# Side-chain variants of a minibinder against UPF0235 protein GQS_01780

A tryptophan, set beside an arginine on a helix, is the most distinctive residue of the site considered here on UPF0235 protein GQS_01780 from Thermococcus. Strands and loops rich in polar and charged residues form the rest of the site. The binder is an 82-residue helical miniprotein. All structures and effects on binding described here are computed by a prediction model, and none is measured.

Target sequence: MSAKFLKETKDGTLLLVYVQPKAKKNEIEGIDEWRGRLKVKIKAPPVEGKANKELVKFLSKLLGAEVELVRGETSREKDLLVRGLRVEEVKEKLEGTLLRT

Starting binder sequence: ENSLVNELAQEFLREMETSTDDDALYERLYEQYAKGMSADELERQVQAAMRENAGNPDALEFLRFLQMKVDQQRAAKKAGGQ

Structure prediction before any mutation:
């Protein structure tokens, strides 16, 4: 899996996402190739802060790691640091979700 | 006097507030308002709108979508020279 939405950093993996709020449930929708981002649906209104908190909680639980929003607080395009996981580890944790779709 | 594409970027920003599927919104706005433009005219307006929206990443992403449509139009014209 070539993953333009994952970048190595010294503190972990930078995860690039596009967030669709107001979803019926939290889920990874798939890879958005033209954006180079992972498309993530979040069950939260697009009210500032609520979708961000839900996104961070969802991804932290899914990846089993601390997740921090680094860029895009007020944008659908968000960059998140997944602390302590390498790119391959993040790929492995996402693999089952992406393959089910 | 605003260009059509800059107005579409503003319409996207308004509609995204209630959108449950931003990609469907992108496609609908393109189909309804931009698809009939030539690739050259669409690109010209996209580039101008990018300058006007430089501080808004959501608007810029919609404009990048339109640039992708320009590229597709040009590729289809070249491939379909039959």
């Amino acid at each position: 899996m070539s993953a333009k939405f994952l970048k190595e950093t010294k503190d972990g993996t930078l995860l690039l996402v596009y967030v669709q709020p107001k979803a019926k449930k939290n889920e990874i929708e798939g890879i958005d190739e033209w954006r180079g981002r992972l498309k993530v649906k979040i069950k939260a209104p697009p009210v500032e802060g609520k979708a961000n908190k839900e996104l961070v909680k969802f991804l932290s639980k899914l990846l089993g790691a601390e997740v921090e929003l680094v860029r895009g607080e007020t944008s659908r395009e968000k960059d998140l640091l997944v602390r302590g996981l390498r790119v391959e580890e993040v790929k492995e944790k996402l693999e089952g979700t992406l393959l089910r779709t | 006097e605003n260009s059509l594409v800059n107005e579409l970027a503003q319409e996207f920003l308004r509609e995204m507030e209630t959108s449950t599927d931003d990609d469907a919104l992108y496609e609908r706005l393109y189909e309804q308002y931009a698809k009939g433009m030539s690739a050259d005219e669409l690109e010209r307006q996209v580039q101008a709108a990018m300058r006007e929206n430089a501080g808004n990443p959501d608007a810029l992403e919609f404009l990048r979508f339109l640039q992708m449509k320009v590229d597709q139009q040009r590729a289809a014209k070249k491939a379909g020279g039959q």

Each variant is made from, and compared with, the best design so far, called the parent. The starting binder is the first parent, and all mutations are in the binder.

## 1. E17R

E17R reverses the charge of a helix 1 glutamate that only grazes target K22 and P46. Relative to the parent, the mutation seems to leave predicted complex formation unaffected. The arginine stays just as marginal to the same residues, which probably explains why either charge is tolerated. The parent is retained.

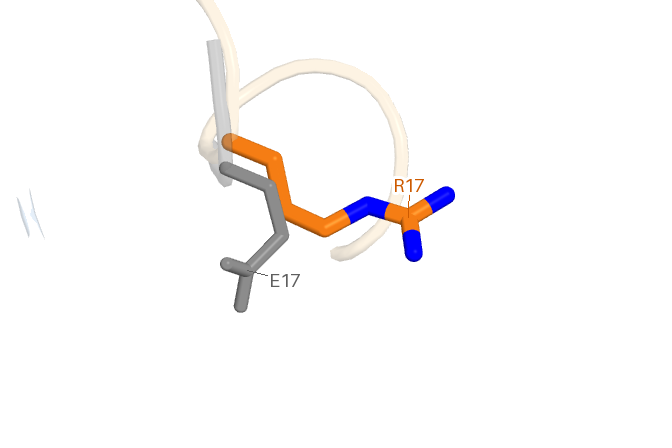
Close-up of E17R, with the old side chain in gray and the new one in orange; target residues, blue in these close-ups, are here too distant to be drawn. Dashes in these pictures mark polar contacts in a single prediction; some don't hold up in repeat predictions, and the text doesn't count them.

## 2. E61H

E61H places a histidine in helix 4, where the glutamate forms a salt bridge with target R35 and lies against both that arginine and the like-charged target E77. The variant's predicted binding underperforms that of the parent, and it is set aside. The histidine cannot be placed with confidence, but a bulky, largely neutral ring may fit poorly between these charged side chains.

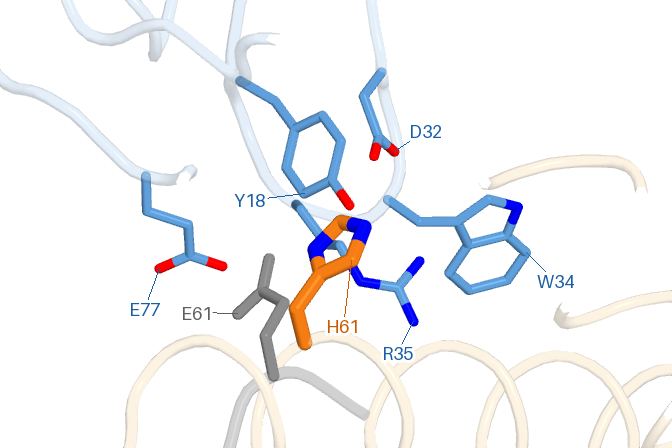
E61H with target Y18, D32, W34, R35 and E77.

## 3. D21H

D21H alters the loop before helix 2, where the aspartate makes only light contact with target Q20 and K39. The computed call is far worse, and the parent stands. No reliable pose emerges, and the sparse original contacts do not explain so large a loss. The aspartate might help shape the start of helix 2 or complement nearby positive charge on the target.

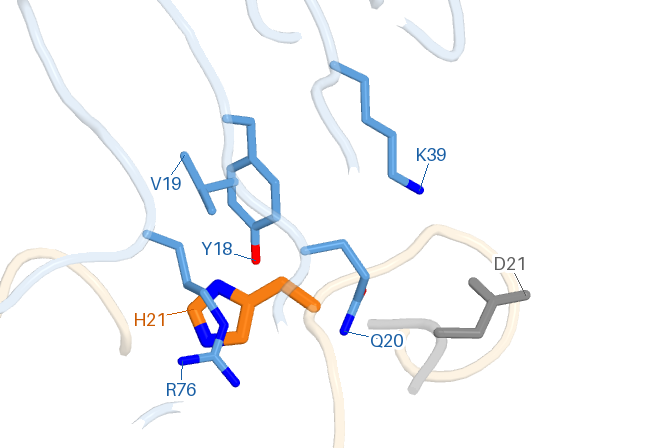
D21H, laid onto the parent's pose, with target Y18, V19, Q20, K39 and R76.

## 4. D58L

D58L replaces a helix 4 aspartate that rests against target S75 and R76, hydrogen bonding to the serine and to the arginine's backbone. For predicted binding, the mutation is detrimental, and it is not kept. The leucine's position is uncertain. Although branched like aspartate, its side chain cannot accept hydrogen bonds, so it probably leaves polar groups on this target loop without a partner.

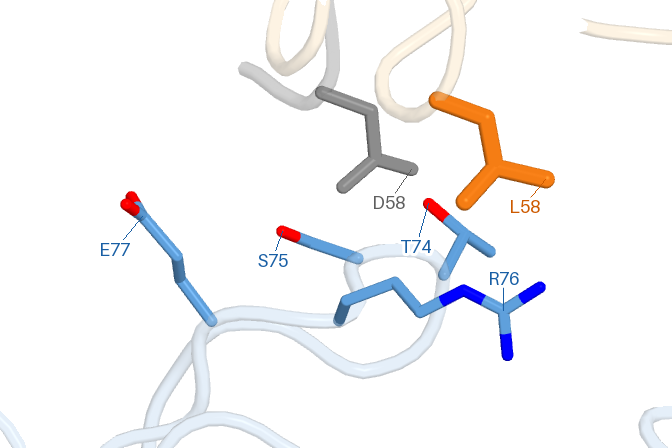
D58L with target T74, S75, R76 and E77.

## 5. E61D

E61D shortens by one methylene the acid that pairs with target R35 and sits beside target E77. Relative to the parent, the mutation seems to strongly favor modelled complex formation, and this variant becomes the parent.

The aspartate keeps the salt bridge, remains near target E77 and now also lies against target Y18. Elsewhere, binder Y26 loses its hydrogen bond to target R35. Because the charge is unchanged, the gain likely comes from geometry, with the shorter side chain fitting this space more comfortably.

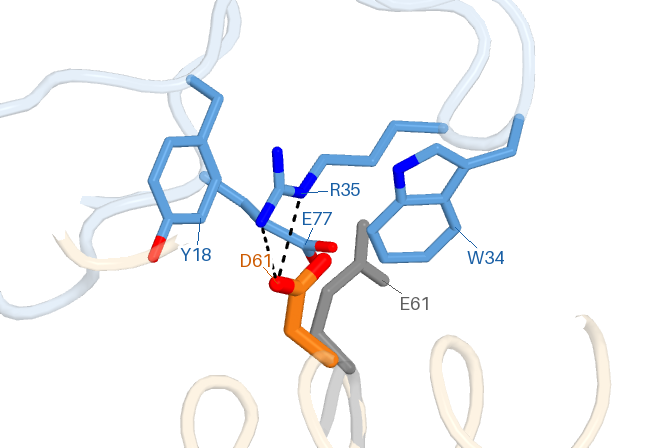
E61D with target Y18, W34, R35 and E77.

## 6. D22N, D58E and M68R

This variant combines D22N in helix 2 with D58E and M68R in helix 4. Binder D22 hydrogen bonds to target Y18 and Q20 and forms a salt bridge with target R76. Binder D58 hydrogen bonds to target S75 and the R76 backbone, while binder M68 leans on target W34.

The variant's predicted binding falls far short of the parent's, so it is dropped. None of the new side chains has a dependable placement. Neutralizing position 22, lengthening position 58 and bringing a charge to the tryptophan contact could each contribute, but their effects cannot be separated.

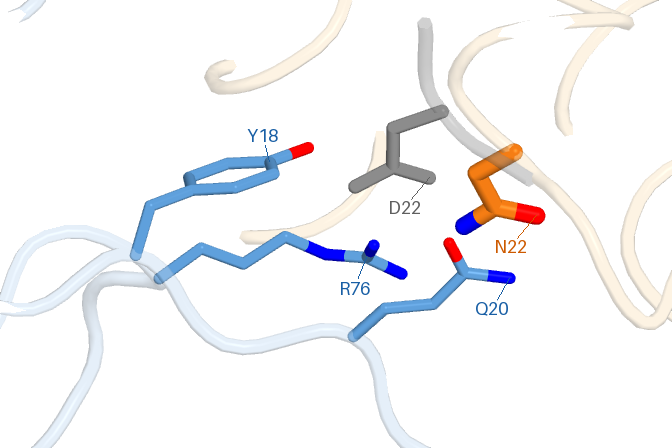
D22N with target Y18, Q20 and R76.

## 7. D61S

D61S removes the charge from the aspartate that contacts target Y18, R35 and E77 and forms a salt bridge with the arginine. The computed call is no appreciable difference, so the parent keeps D61.

The serine hydrogen bonds to target R35 and E77, and binder Y26 regains its packing and hydrogen bond with target R35. These contacts, along with relief of repulsion from target E77, may offset the lost salt bridge. A short polar side chain thus appears to matter more here than a negative charge.

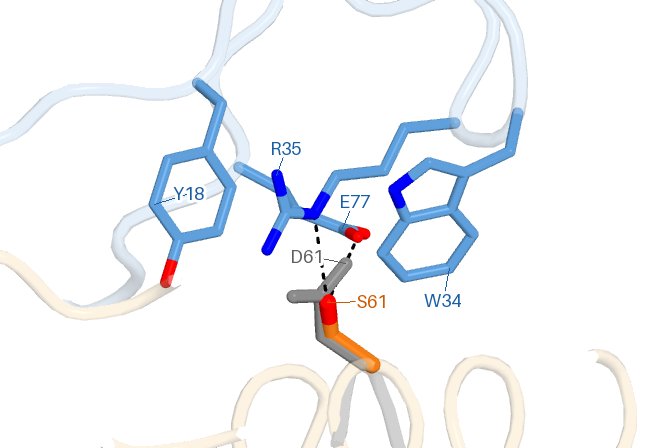
D61S with target Y18, W34, R35 and E77.

## 8. D23E

D23E lengthens a helix 2 aspartate that forms salt bridges with target R35 and K39 while lying near the acidic target D32. For predicted binding, the mutation is highly detrimental, and the parent is unchanged. The model offers no trustworthy arrangement for the glutamate. Its extra reach may carry the carboxylate out of register with the basic residues or closer to target D32.

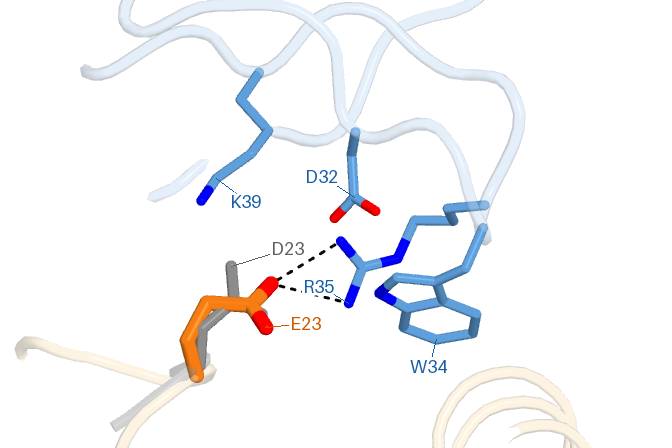
D23E with target D32, W34, R35 and K39.

## 9. T18G, D61M and Q73R

T18G, D61M and Q73R are introduced together. Binder T18, in helix 1, brushes target K22, and binder D61 pairs with target R35 while touching target Y18 and E77. Binder Q73, in helix 4, has no persistent target contact. Relative to the parent, the combination seems to strongly disfavor predicted complex formation and is not carried forward.

The methionine lies against target Y18, R76 and E77, and the salt bridge is gone. Binder Y26 leaves target W34 for target Y18 and R35, hydrogen bonding to Y18, and binder P57 loses touch with target S75. Contacts at positions 18 and 73 are unchanged. A long nonpolar residue at 61 may distort the interface, although glycine could also destabilize helix 1.

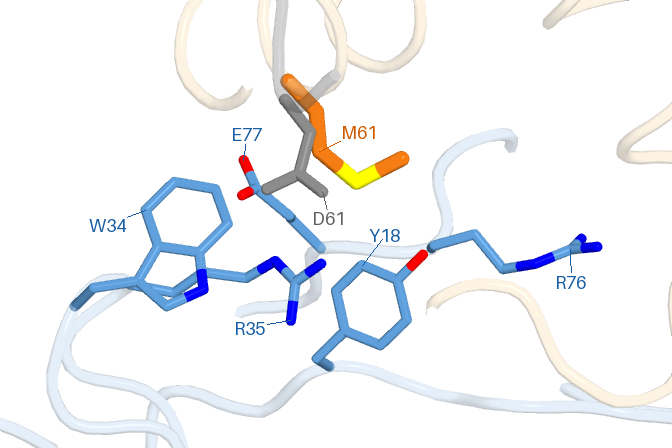
D61M with target Y18, W34, R35, R76 and E77.

## 10. D22K

D22K reverses the charge of the aspartate that nestles against target Y18 and Q20, hydrogen bonds to both and pairs with target R76. The variant's predicted binding greatly underperforms that of the parent, which is retained. The lysine's contacts are unresolved. It would put positive charge beside target R76 and cannot accept hydrogen bonds as a carboxylate does, so it probably disrupts this polar network.

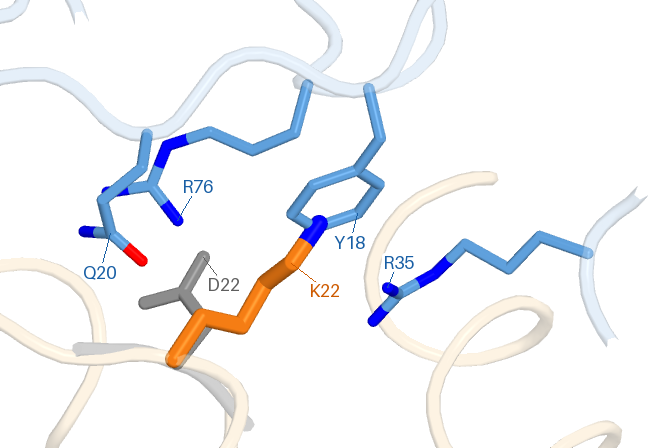
D22K, laid onto the parent's pose, with target Y18, Q20, R35 and R76.

## 11. E11R

E11R reverses a charge in helix 1, at a glutamate with no lasting contact with the target. The computed call is better, and the new parent carries both E11R and E61D. The arginine also has no consistent target partner, so contacts do not explain the gain. An indirect effect on the helix or on the binder's overall charge is possible.

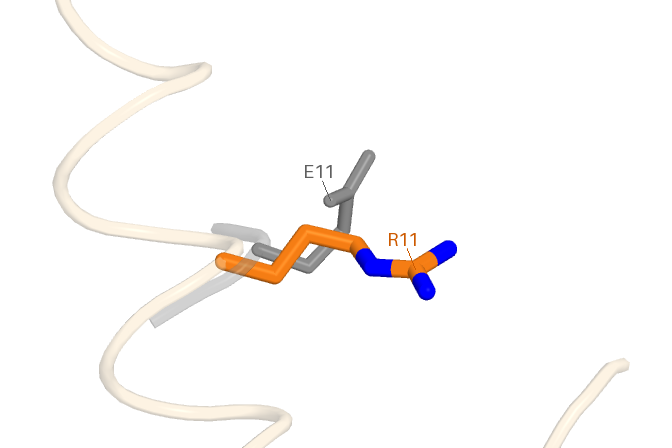
E11R, with no target residue near enough to be drawn.

## 12. T20E, D22T and P57R

This variant carries T20E, D22T and P57R. Binder T20, a loop residue, skims target Q20, P21 and K22, while binder D22 engages target Y18, Q20 and R76. Binder P57, in helix 4, rests on target S75.

For predicted binding, the set is highly detrimental, and it is discarded. The new residues cannot be positioned reliably. Threonine at 22 cannot form the salt bridge with target R76, which is a plausible cause, but the new charges at 20 and 57 may share responsibility.

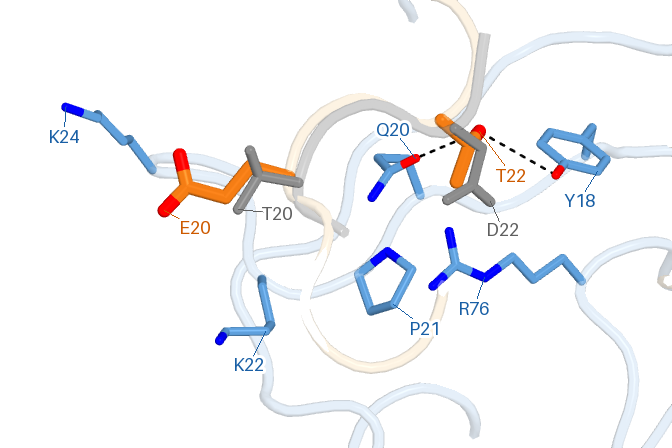
D22T and T20E with target Y18, Q20, P21, K22, K24 and R76.

## 13. D22Q, D23V and R64H

D22Q, D23V and R64H each replace a salt-bridging residue. Binder D22 pairs with target R76, binder D23 with target R35 and K39, and binder R64, in helix 4, with target E77. Relative to the parent, the mutations seem to strongly disfavor modelled complex formation, and none is kept. The bound arrangement is uncertain. Loss of charge complementarity across the site is the likely reason, though no single mutation can be blamed.

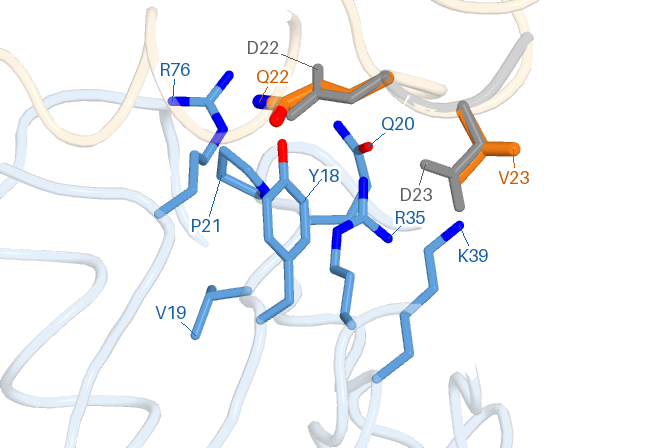
D22Q and D23V, laid onto the parent's pose, with target Y18, V19, Q20, P21, R35, K39 and R76.

## 14. E17D, D21F and D22E

E17D, D21F and D22E span the junction of helices 1 and 2. Binder E17 grazes target P46, binder D21 lightly meets target Q20 and K39, and binder D22 bonds with target Y18, Q20 and R76.

The variant's predicted binding lies far below that of the parent, which stays in place. No well-defined pose is obtained. Glutamate at 22 may overreach the aspartate's partners, but replacing D21 alone is already very costly in variant 3, so D21F is also a credible cause.

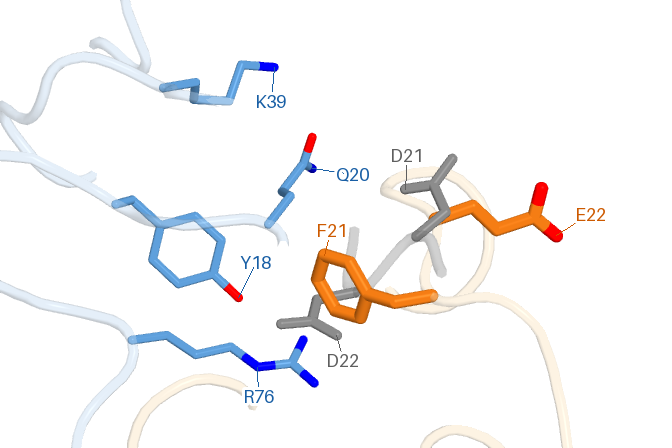
D21F and D22E with target Y18, Q20, K39 and R76.

## 15. D23A

D23A trims to a methyl group the side chain that bridges target R35 and K39 near target D32. The computed call is far worse, and the parent keeps D23. The alanine's placement is unclear, but it can form neither salt bridge, and any relief of repulsion from target D32 apparently fails to compensate. Together with D23E, this suggests that both charge and length matter here.

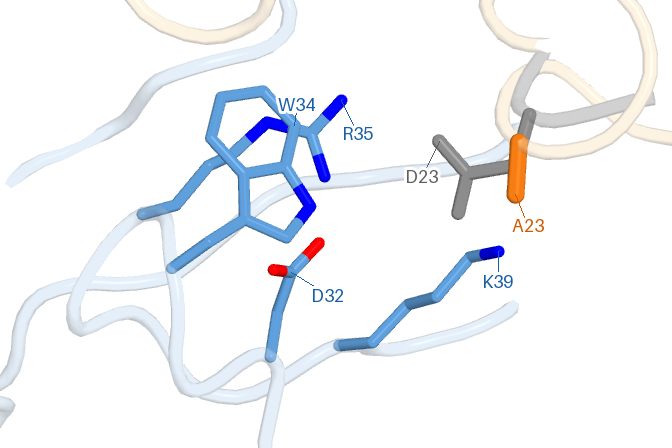
D23A with target D32, W34, R35 and K39.

## 16. E1S, Y26M and K78A

This variant combines E1S, Y26M and K78A. Binder Y26, in helix 2, lies against target W34, whereas the binder's N-terminal E1 and helix 4 K78 make no sustained target contact. For predicted binding, the combination is beneficial, and all three mutations are adopted.

The methionine keeps the contact with target W34, and binder S1 and A78 still lack a regular partner. A flexible nonpolar chain may follow the indole surface better than tyrosine does. However, the contacts do not establish this, and the other two mutations may contribute.

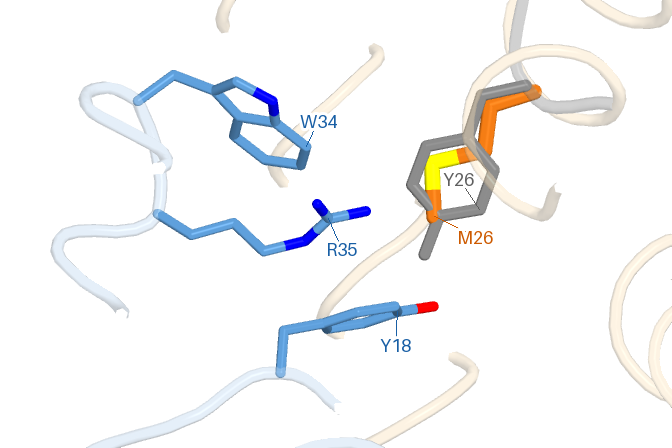
Y26M with target Y18, W34 and R35.

## The best design

The best design overall is variant 16, which carries E1S, E11R, Y26M, E61D and K78A. Its predicted binding is far better than that of the starting binder, and its interface is modelled with confidence.

Final binder sequence: SNSLVNELAQRFLREMETSTDDDALMERLYEQYAKGMSADELERQVQAAMRENAGNPDALDFLRFLQMKVDQQRAAKAAGGQ

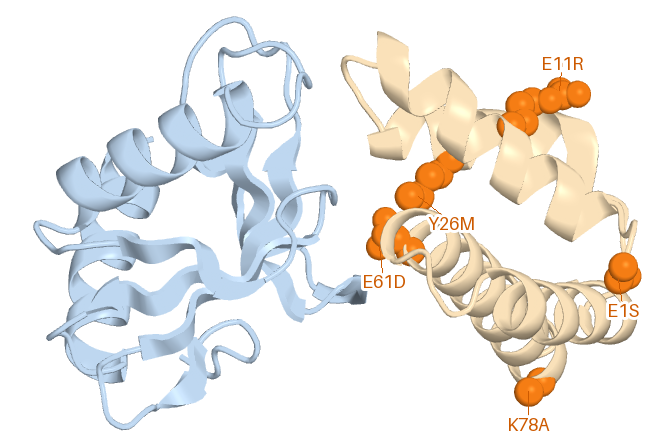
The whole final complex, with the target in pale blue, the binder in pale orange and the side chains that differ from the start as orange spheres.

## What the target favors in a binder

The predictions favor short acidic side chains facing the target's basic and polar groups. Binder D22 joins target Y18, Q20 and R76, and every variant that replaces it fares far worse, although only lysine is tested alone. Binder D23 bridges target R35 and K39, where neither glutamate nor alanine substitutes. Aspartate is also preferred to leucine at 58, against the target's S75–R76 loop, and to histidine at 21, despite little direct contact there.

At binder position 61, beside target R35 and E77, the predictions favor a small polar residue, either aspartate or serine. Around target W34, the best design places the nonpolar binder residues M26, F65 and M68. Binder R64 pairs with target E77, binder P57 rests on target S75, and binder M16 and S19 make backbone hydrogen bonds to target R76 and Q20, respectively. No variant isolates these supporting contacts or those at the tryptophan. Away from the interface, arginine is favored over glutamate at binder position 11.

The predictions argue against a positive charge at binder position 22, a longer or uncharged side chain at 23, loss of hydrogen bonding at 58, and bulky residues at 21 or 61. Matching charge alone appears insufficient on this surface: at both 23 and 61, the single methylene separating aspartate from glutamate makes a large difference to predicted binding.